Designing an antibody Fv against FAM136A

The binder covers a largely helical surface of the cnidarian protein FAM136A, where leucine and valine side chains lie among glutamines, serines and asparagines. It is an antibody Fv with a heavy chain (HC) and a light chain (LC), each numbered sequentially. All structures and outcomes here are model predictions, and experiments might disagree.

Target sequence: MASEAQANVQRAVEQMLETIEKEKLRPLLREAHLGSARCCENMLLSKDQLEHCMQKTFQPAHEIQSVISNELNHLQDRLTRCAQQCQDNVQDKLSNNSDISLLQKELDICVVKCCDSHIKLIPTIMNRIYDSLKQFQPTF

Starting design: VH: EVQLQQSGAELVKPGASVKISCKASGYDLFPHSFNWVKQSRGKSLEWIGYIDYDDGKTNYNQRFKGKATLTVDKSSSTAYIQLNSLTSEDSAVYYCARMTTFLLPRMDYWGQGTSVTVSS VL: DIVMTQTTSSLSASLGDRVTISCRASQDISYRLNWYQQKPDGTVKLLLYYTNNLASGVPSRFSGSGSGTDYSLTISNLEPEDIATYYCQQYKSSPFTFGGGTKLEIK

The predicted pose of the binder on its target:
């Protein structure tokens, strides 16, 4: 039960990453490569100017990678805090006469709730990532 | 904090078997696997395979099937690799590493390595 | 198997330099690349994961970038503790192969 819920979070995150990679990152990389080719066509650029021109074309893709990384780290922190609270609640009930199998079941149910509630955040996370793209739309 | 402590160096004869342990201390609420990595003297790291801590399922690099057997003992939080039919080509340092499989897979904790020397 | 290639096996640089270590995959790995540091005493640590995420305790002078088949690790402001061998590893598909390593030496 708990292991299935944890696998569902992993699957949802992987699906989110694949969607963002195909829908947003790949188009940005295409535009970066086209822009870099255009930089190379300007024979008046120095070596340093050419490097700056090409680096700028990749900036939107780099920004999205950074935003994704920050969102995933935040999600992991939230899940860890949720699961730690589950552990602490069960720990508070331990005694010499505790039914360990019942407490283990209670822990599993709590962790399932953590996972299920955090899967619901994935659409919000995706929206934040997509919104950050609006700040980096190139004016070509 | 997770720490991984591996068993000590092994000097063995060709044809023998060796079993290396990797004991985890600290705890982890999320899914993880124990990965094993071989490094021959002066060479790169070579992935052997993993064993899932919770269900014991394995995934082996095809090059190590029949050579390596991965097991886990959940009661002692210890993973094992057994290497069979040893030859001089099996002389290497063997690392265990904990790989979190949650969110972004990565080997975030490594054992200190175990040297295996197969003398001829 | 996805072959990971680090064409530079050894790199020498001065303290304070900026160095870039390249890693190329034989097919698209879609950002599923981790970087590891192996110190001369053999200890191994995670540096970066999913291309550009810093592992816990790793200084911000380390950074990663790349896409598709081409990835890199950059170390700015090189320090003496950065003497190590650096390995890339893909986790897109099993087996989770490593690059050949790049040994960094400081002049």
């Amino acid at each position: 039960m708990a292991s299935e819920a944890q696998a569902n979070v992993q699957r949802a995150v992987e699906q989110m990453l694949e969607t963002i990679e195909k829908e947003k990152l790949r188009p940005l990389l295409r535009e970066a490569h086209l822009g870099s080719a255009r930089c190379c066509e300007n024979m008046l650029l120095s070596k340093d100017q050419l490097e700056h021109c090409m680096q700028k074309t990749f900036q939107p893709a780099h920004e999205i990678q950074s935003v994704i990384s920050n969102e995933l780290n935040h999600l992991q922190d939230r899940l860890t805090r949720c699961a730690q609270q589950c552990q602490d609640n069960v720990q508070d009930k331990l005694s010499n006469n505790s039914d360990i199998s019942l407490l283990q079941k209670e822990l599993d149910i709590c962790v399932v709730k953590c996972c299920d509630s955090h899967i619901k955040l994935i659409p919000t996370i995706m929206n934040r990532i997509y919104d950050s793209l609006k700040q980096f739309q190139p004016t070509f | 904090e997770v720490q991984l402590q591996q068993s000590g160096a092994e000097l063995v004869k060709p044809g023998a078997s060796v079993k290396i342990s990797c004991k985890a201390s600290g705890y982890d609420l999320f899914p993880h696997s124990f990965n094993w990595v071989k490094q021959s003297r002066g060479k790169s790291l070579e992935w052997i395979g993993y064993i899932d801590y919770d269900d014991g399922k394995t995934n082996y690099n095809q090059r190590f099937k029949g050579k390596a057997t991965l097991t886990v003992d959940k009661s002692s939080s210890t993973a094992y690799i057994q290497l069979n039919s040893l030859t001089s080509e099996d002389s290497a340092v063997y690392y265990c590493a904990r790989m979190t499989t949650f969110l972004l897979p990565r080997m975030d904790y490594w054992g200190q390595g175990t040297s295996v020397t197969v003398s001829s | 198997d996805i072959v990971m290639t680090q064409t530079t096996s050894s790199l020498s640089a001065s303290l304070g330099d900026r160095v870039t270590i390249s890693c190329r995959a034989s097919q698209d790995i879609s950002y599923r690349l981790n970087w590891y540091q192996q110190k001369p005493d053999g200890t191994v640590k995670l540096l970066l994961y999913y291309t550009n995420n810093l592992a816990s305790g790793v200084p911000s002078r380390f950074s990663g970038s790349g896409s598709g088949t081409d990835y890199s690790l950059t170390i700015s402001n090189l320090e003496p503790e950065d003497i190590a061998t650096y390995y890339c590893q893909q986790y897109k598909s099993s087996p989770f192969t490593f690059g050949g390593g790049t040994k960094l030496e400081i002049k």

The first candidate carries HC F102M, in CDR-H3, where the phenylalanine rests against target Q6, V9 and L79. With this substitution, predicted affinity holds about steady, and the starting design is kept. Methionine touches the same residues, suggesting that a sizeable nonpolar side chain can serve here without being aromatic.

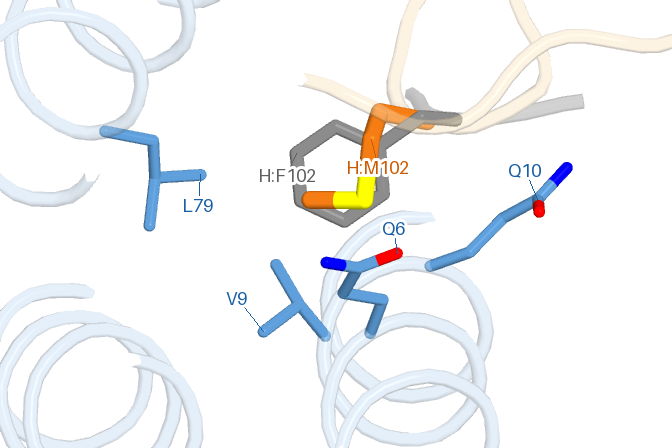
HC F102M beside target Q6, V9, Q10 and L79, with the old side chain gray, the new one orange and target residues blue. Throughout, dashed lines are the polar contacts of just the one model drawn; some don't hold up in repeat predictions, and the text doesn't count them.

HC P31V replaces a CDR-H1 proline that touches target Q6. Its modelled effect on binding is an improvement, and it is carried forward. Valine adds contact with target S3 and makes a backbone hydrogen bond to Q6, while HC L29 loses its own. Unlike proline, valine has a backbone NH to donate, which may help.

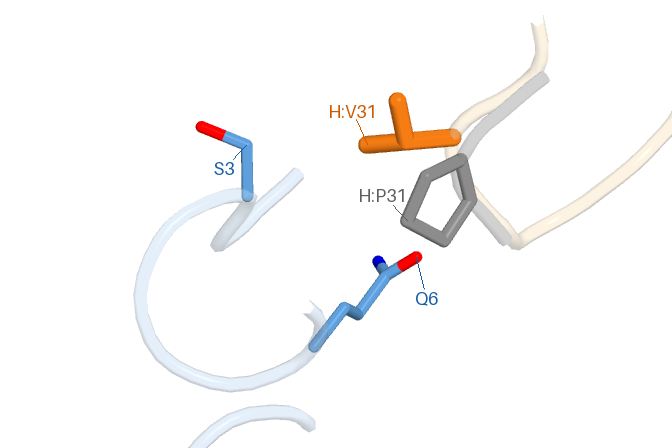
HC P31V with target S3 and Q6.

In CDR-L2, LC Y50V replaces a tyrosine lying against target L17 and I68. When it is introduced, the predicted complex is far weaker than that of the best design so far. No reliable binding arrangement emerges, but valine is plausibly too short to reach the target.

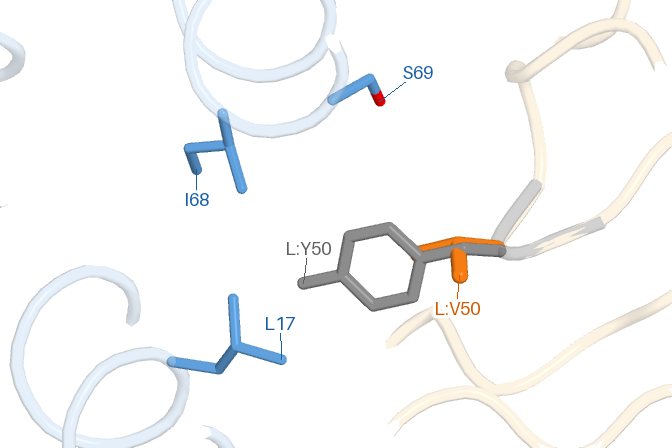
LC Y50V, laid onto the earlier pose, near target L17, I68 and S69.

HC L103Q alters a CDR-H3 leucine that nestles against target V13, L75 and Q76, its backbone hydrogen-bonded to Q10. Computed affinity worsens greatly. The model cannot place this candidate with confidence; a polar amide probably suits the greasy surface of V13 and L75 poorly.

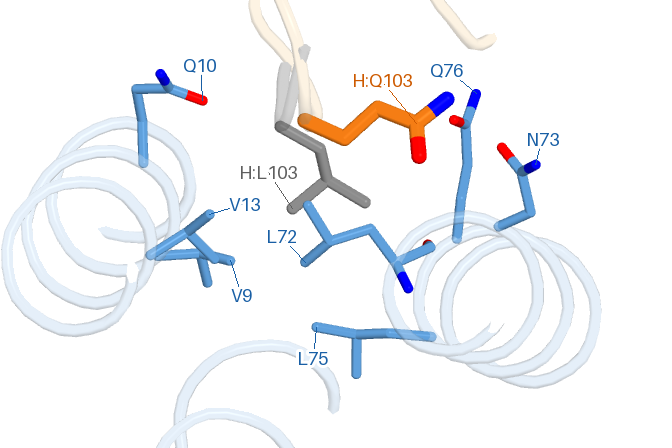
HC L103Q, laid onto the earlier pose, among target Q10, V13, L75 and Q76.

LC Y50R returns to the tyrosine beside target L17 and I68. With arginine introduced, predicted affinity rises, and this becomes the best design so far. Arginine keeps the I68 contact and hydrogen-bonds to target S69 and to both the side chain and backbone of Q65. The backbones of HC F102 and L103 also gain bonds to target Q76. Arginine seems to supply the reach that valine lacks, with a tip suited to polar neighbors.

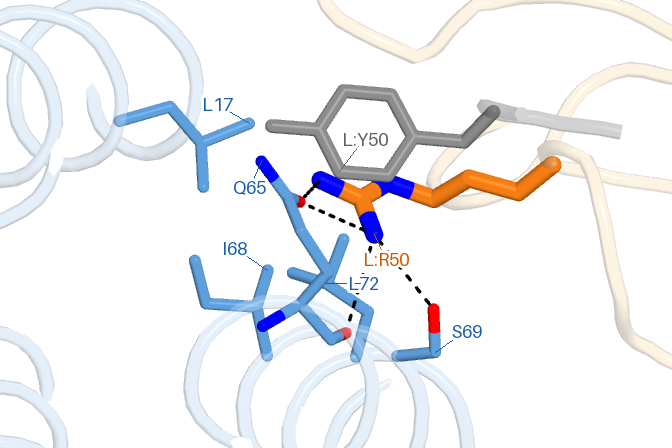
LC Y50R with target L17, Q65, I68 and S69.

HC F102Y adds a hydroxyl to a ring that now touches target Q6 and V9, while the residue's backbone bonds to Q10 and Q76. The modelled effect, judged against the best design so far, is a large reduction in binding. The binder shifts, tyrosine meets Q10 and L79, and HC F30 loses contact with L79. The site may have little room for a hydroxyl, or no partner for it.

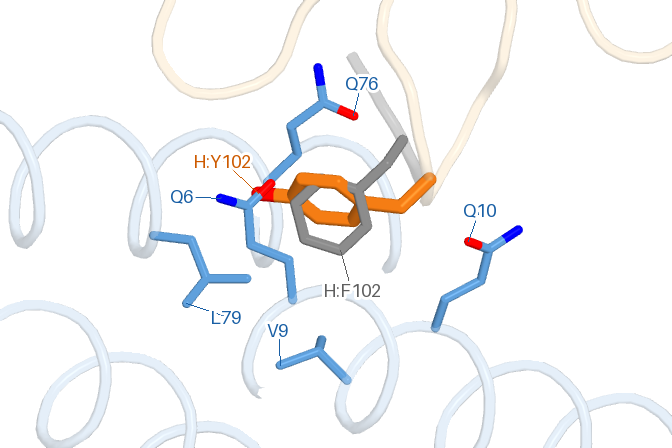
HC F102Y with target Q6, V9, Q10, Q76 and L79.

LC Y31L replaces a CDR-L1 tyrosine in contact with target Q65. When leucine is introduced, the predicted complex is weaker. Leucine still touches Q65, but LC R50 loses a hydrogen bond to it. Meanwhile LC R32 and R50 gain salt bridges to target E21, and an unfavorable approach of LC D28 to E21 disappears. These mixed changes do not readily explain the decline.

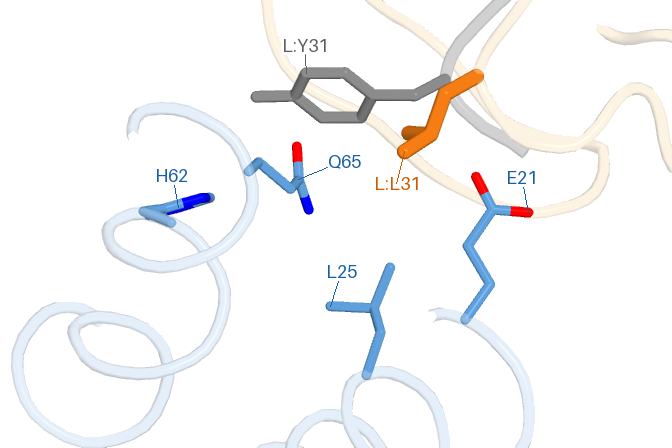
LC Y31L with target E21, L25, H62 and Q65.

HC F102D puts an acid in place of the ring beside target Q6 and V9. Computed affinity falls sharply. No dependable pose is found, consistent with the cost of burying a short, charged side chain against a partly nonpolar surface.

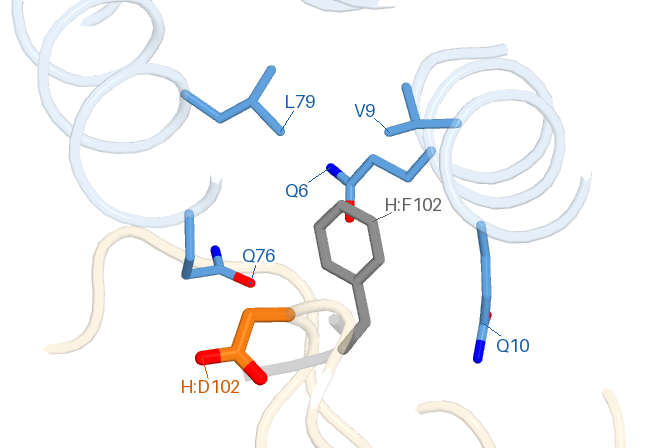
HC F102D, laid onto the earlier pose, near target Q6, V9 and L79.

HC F102Q exchanges the same ring, next to target Q6 and V9, for a neutral amide. With it introduced, predicted affinity drops steeply. The binder moves, glutamine touches only Q6, and HC L103 loses its backbone bond to target Q76. Glutamine is about as long as the tolerated methionine, so polarity is the likely problem.

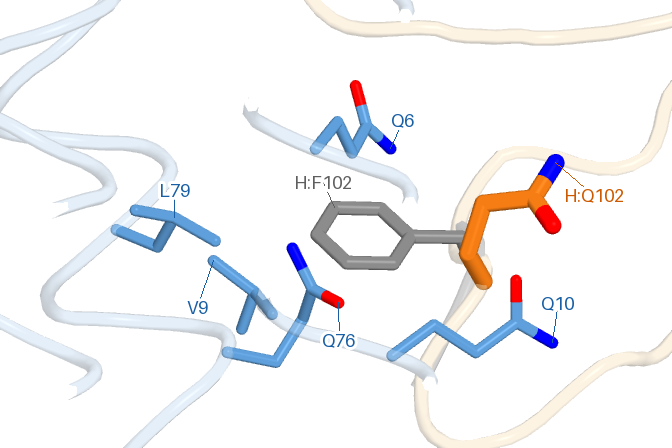
HC F102Q with target Q6, V9, Q10, Q76 and L79.

HC L103K replaces the leucine against target V13, L75 and Q76, whose backbone now bonds to Q76. The modelled effect is a large loss of binding. The candidate has no trustworthy placement, and lysine's charge, like glutamine's amide, probably mismatches this hydrophobic patch.

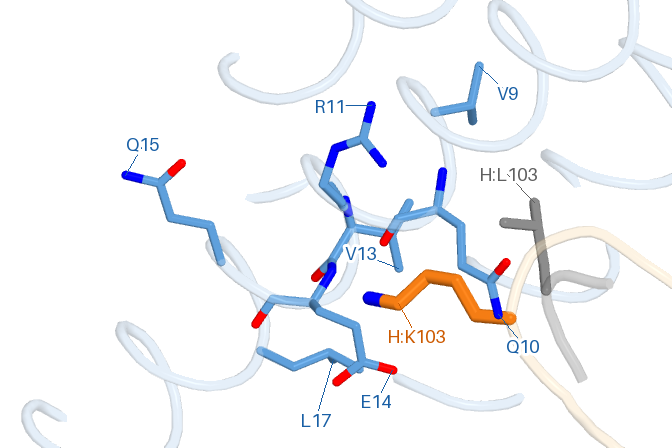
HC L103K, laid onto the earlier pose, near target V9, Q10, V13 and E14.

LC N53L removes a CDR-L2 asparagine that hydrogen-bonds to target S69. When leucine is introduced, the predicted complex is tighter, and the substitution joins HC P31V and LC Y50R. Leucine lies against target S69 and N73, LC Y31 gains contact with H62 and S66, and the HC L103 backbone bond moves from Q76 to Q10. Broader packing apparently outweighs the lost hydrogen bond, even among polar residues.

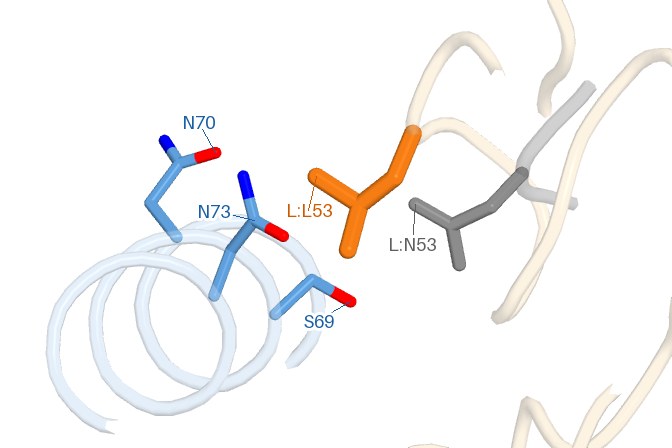
LC N53L with target S69, N70 and N73.

Next door, LC N52D changes an asparagine that hydrogen-bonds to target S66 and S69. Computed affinity is much worse than for the best design so far. The binder slides, aspartate only grazes target L25 and Q65, and LC Y31 and R50 lose contacts. Aspartate has nearly the same shape, so its charge or its inability to donate a side-chain hydrogen bond is the probable cause.

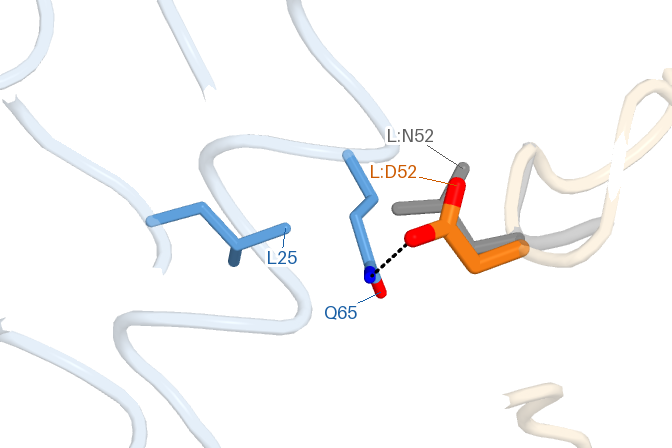
LC N52D near target L25 and Q65, with the old binder laid onto the new pose.

HC F102A cuts the ring, here against target Q6, V9 and L79, back to a methyl group. With alanine introduced, predicted affinity falls a long way. Alanine scarcely reaches the target, the binder shifts, and HC L104 trades target L72 and N73 for V13 and E14. The position evidently needs bulk as well as nonpolar character.

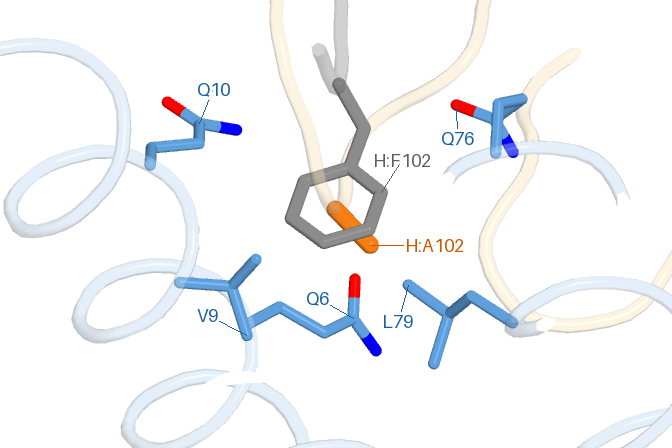
HC F102A with target Q6, V9, Q10, Q76 and L79.

LC Y49W replaces a framework tyrosine that hydrogen-bonds to target N73. Its modelled effect is a reduction in binding. The binder adopts a different pose, with tryptophan against target L72. The missing hydroxyl or the larger ring could be responsible, though the changed pose makes this uncertain.

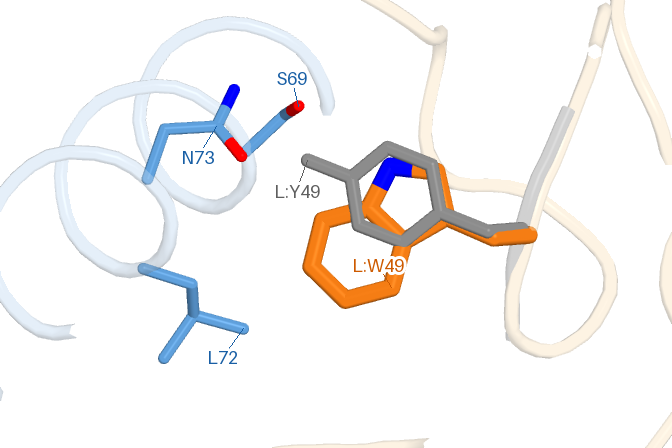
LC Y49W near target S69, L72 and N73, with the old binder laid onto the new pose.

HC L103K is now tried in the design containing LC N53L, where the leucine touches target V13, L75 and Q76 and its backbone bonds to Q10. When lysine is introduced, the predicted complex is far weaker. Again no credible pose appears, suggesting that the gain at LC 53 cannot offset a charge here.

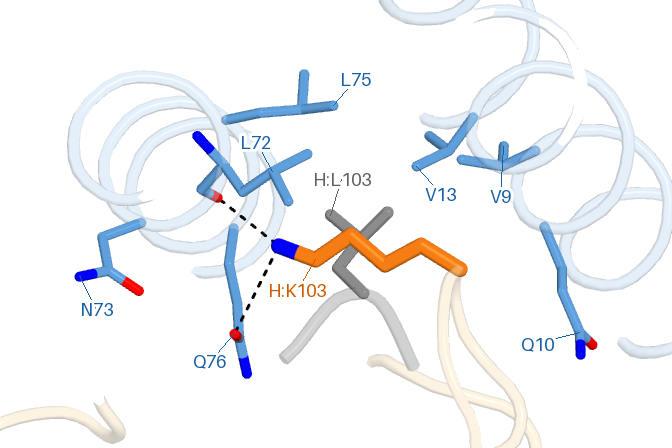
HC L103K with target Q10, V13, L72, L75 and Q76.

The best design overall combines HC P31V + LC Y50R + LC N53L. It is predicted to bind far better than the starting design, although confidence in its modelled interface is only moderate.

Final design: VH: EVQLQQSGAELVKPGASVKISCKASGYDLFVHSFNWVKQSRGKSLEWIGYIDYDDGKTNYNQRFKGKATLTVDKSSSTAYIQLNSLTSEDSAVYYCARMTTFLLPRMDYWGQGTSVTVSS VL: DIVMTQTTSSLSASLGDRVTISCRASQDISYRLNWYQQKPDGTVKLLLYRTNLLASGVPSRFSGSGSGTDYSLTISNLEPEDIATYYCQQYKSSPFTFGGGTKLEIK

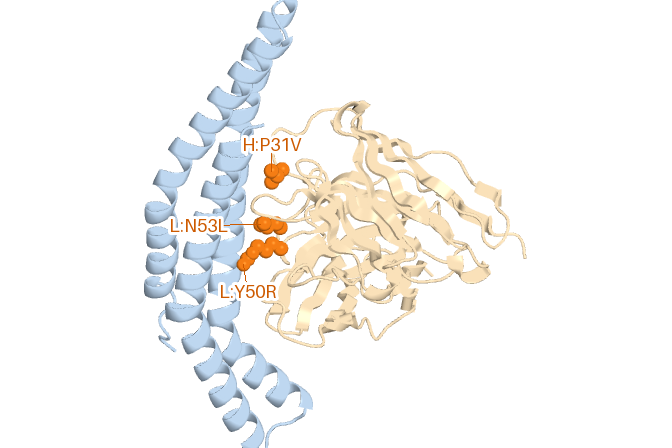
The final complex, with the target pale blue, the binder pale orange and the substituted side chains as orange spheres.

Against this target, the predictions favor a hydrophobic CDR-H3 tip: phenylalanine or methionine at HC 102 against target Q6, V9 and L79, and leucine at HC 103 against V13, L75 and Q76. In CDR-H1 they prefer valine to proline at HC 31, beside target S3 and Q6. Along the target helix from H62 to N73, they favor a long hydrogen-bond donor, arginine, at LC 50, a neutral amide at LC 52, leucine at LC 53, and tyrosines at LC 31 and 49. They argue most strongly against polar or charged side chains at HC 102 and 103, even tyrosine at 102, against small ones at HC 102 and LC 50, and against aspartate at LC 52.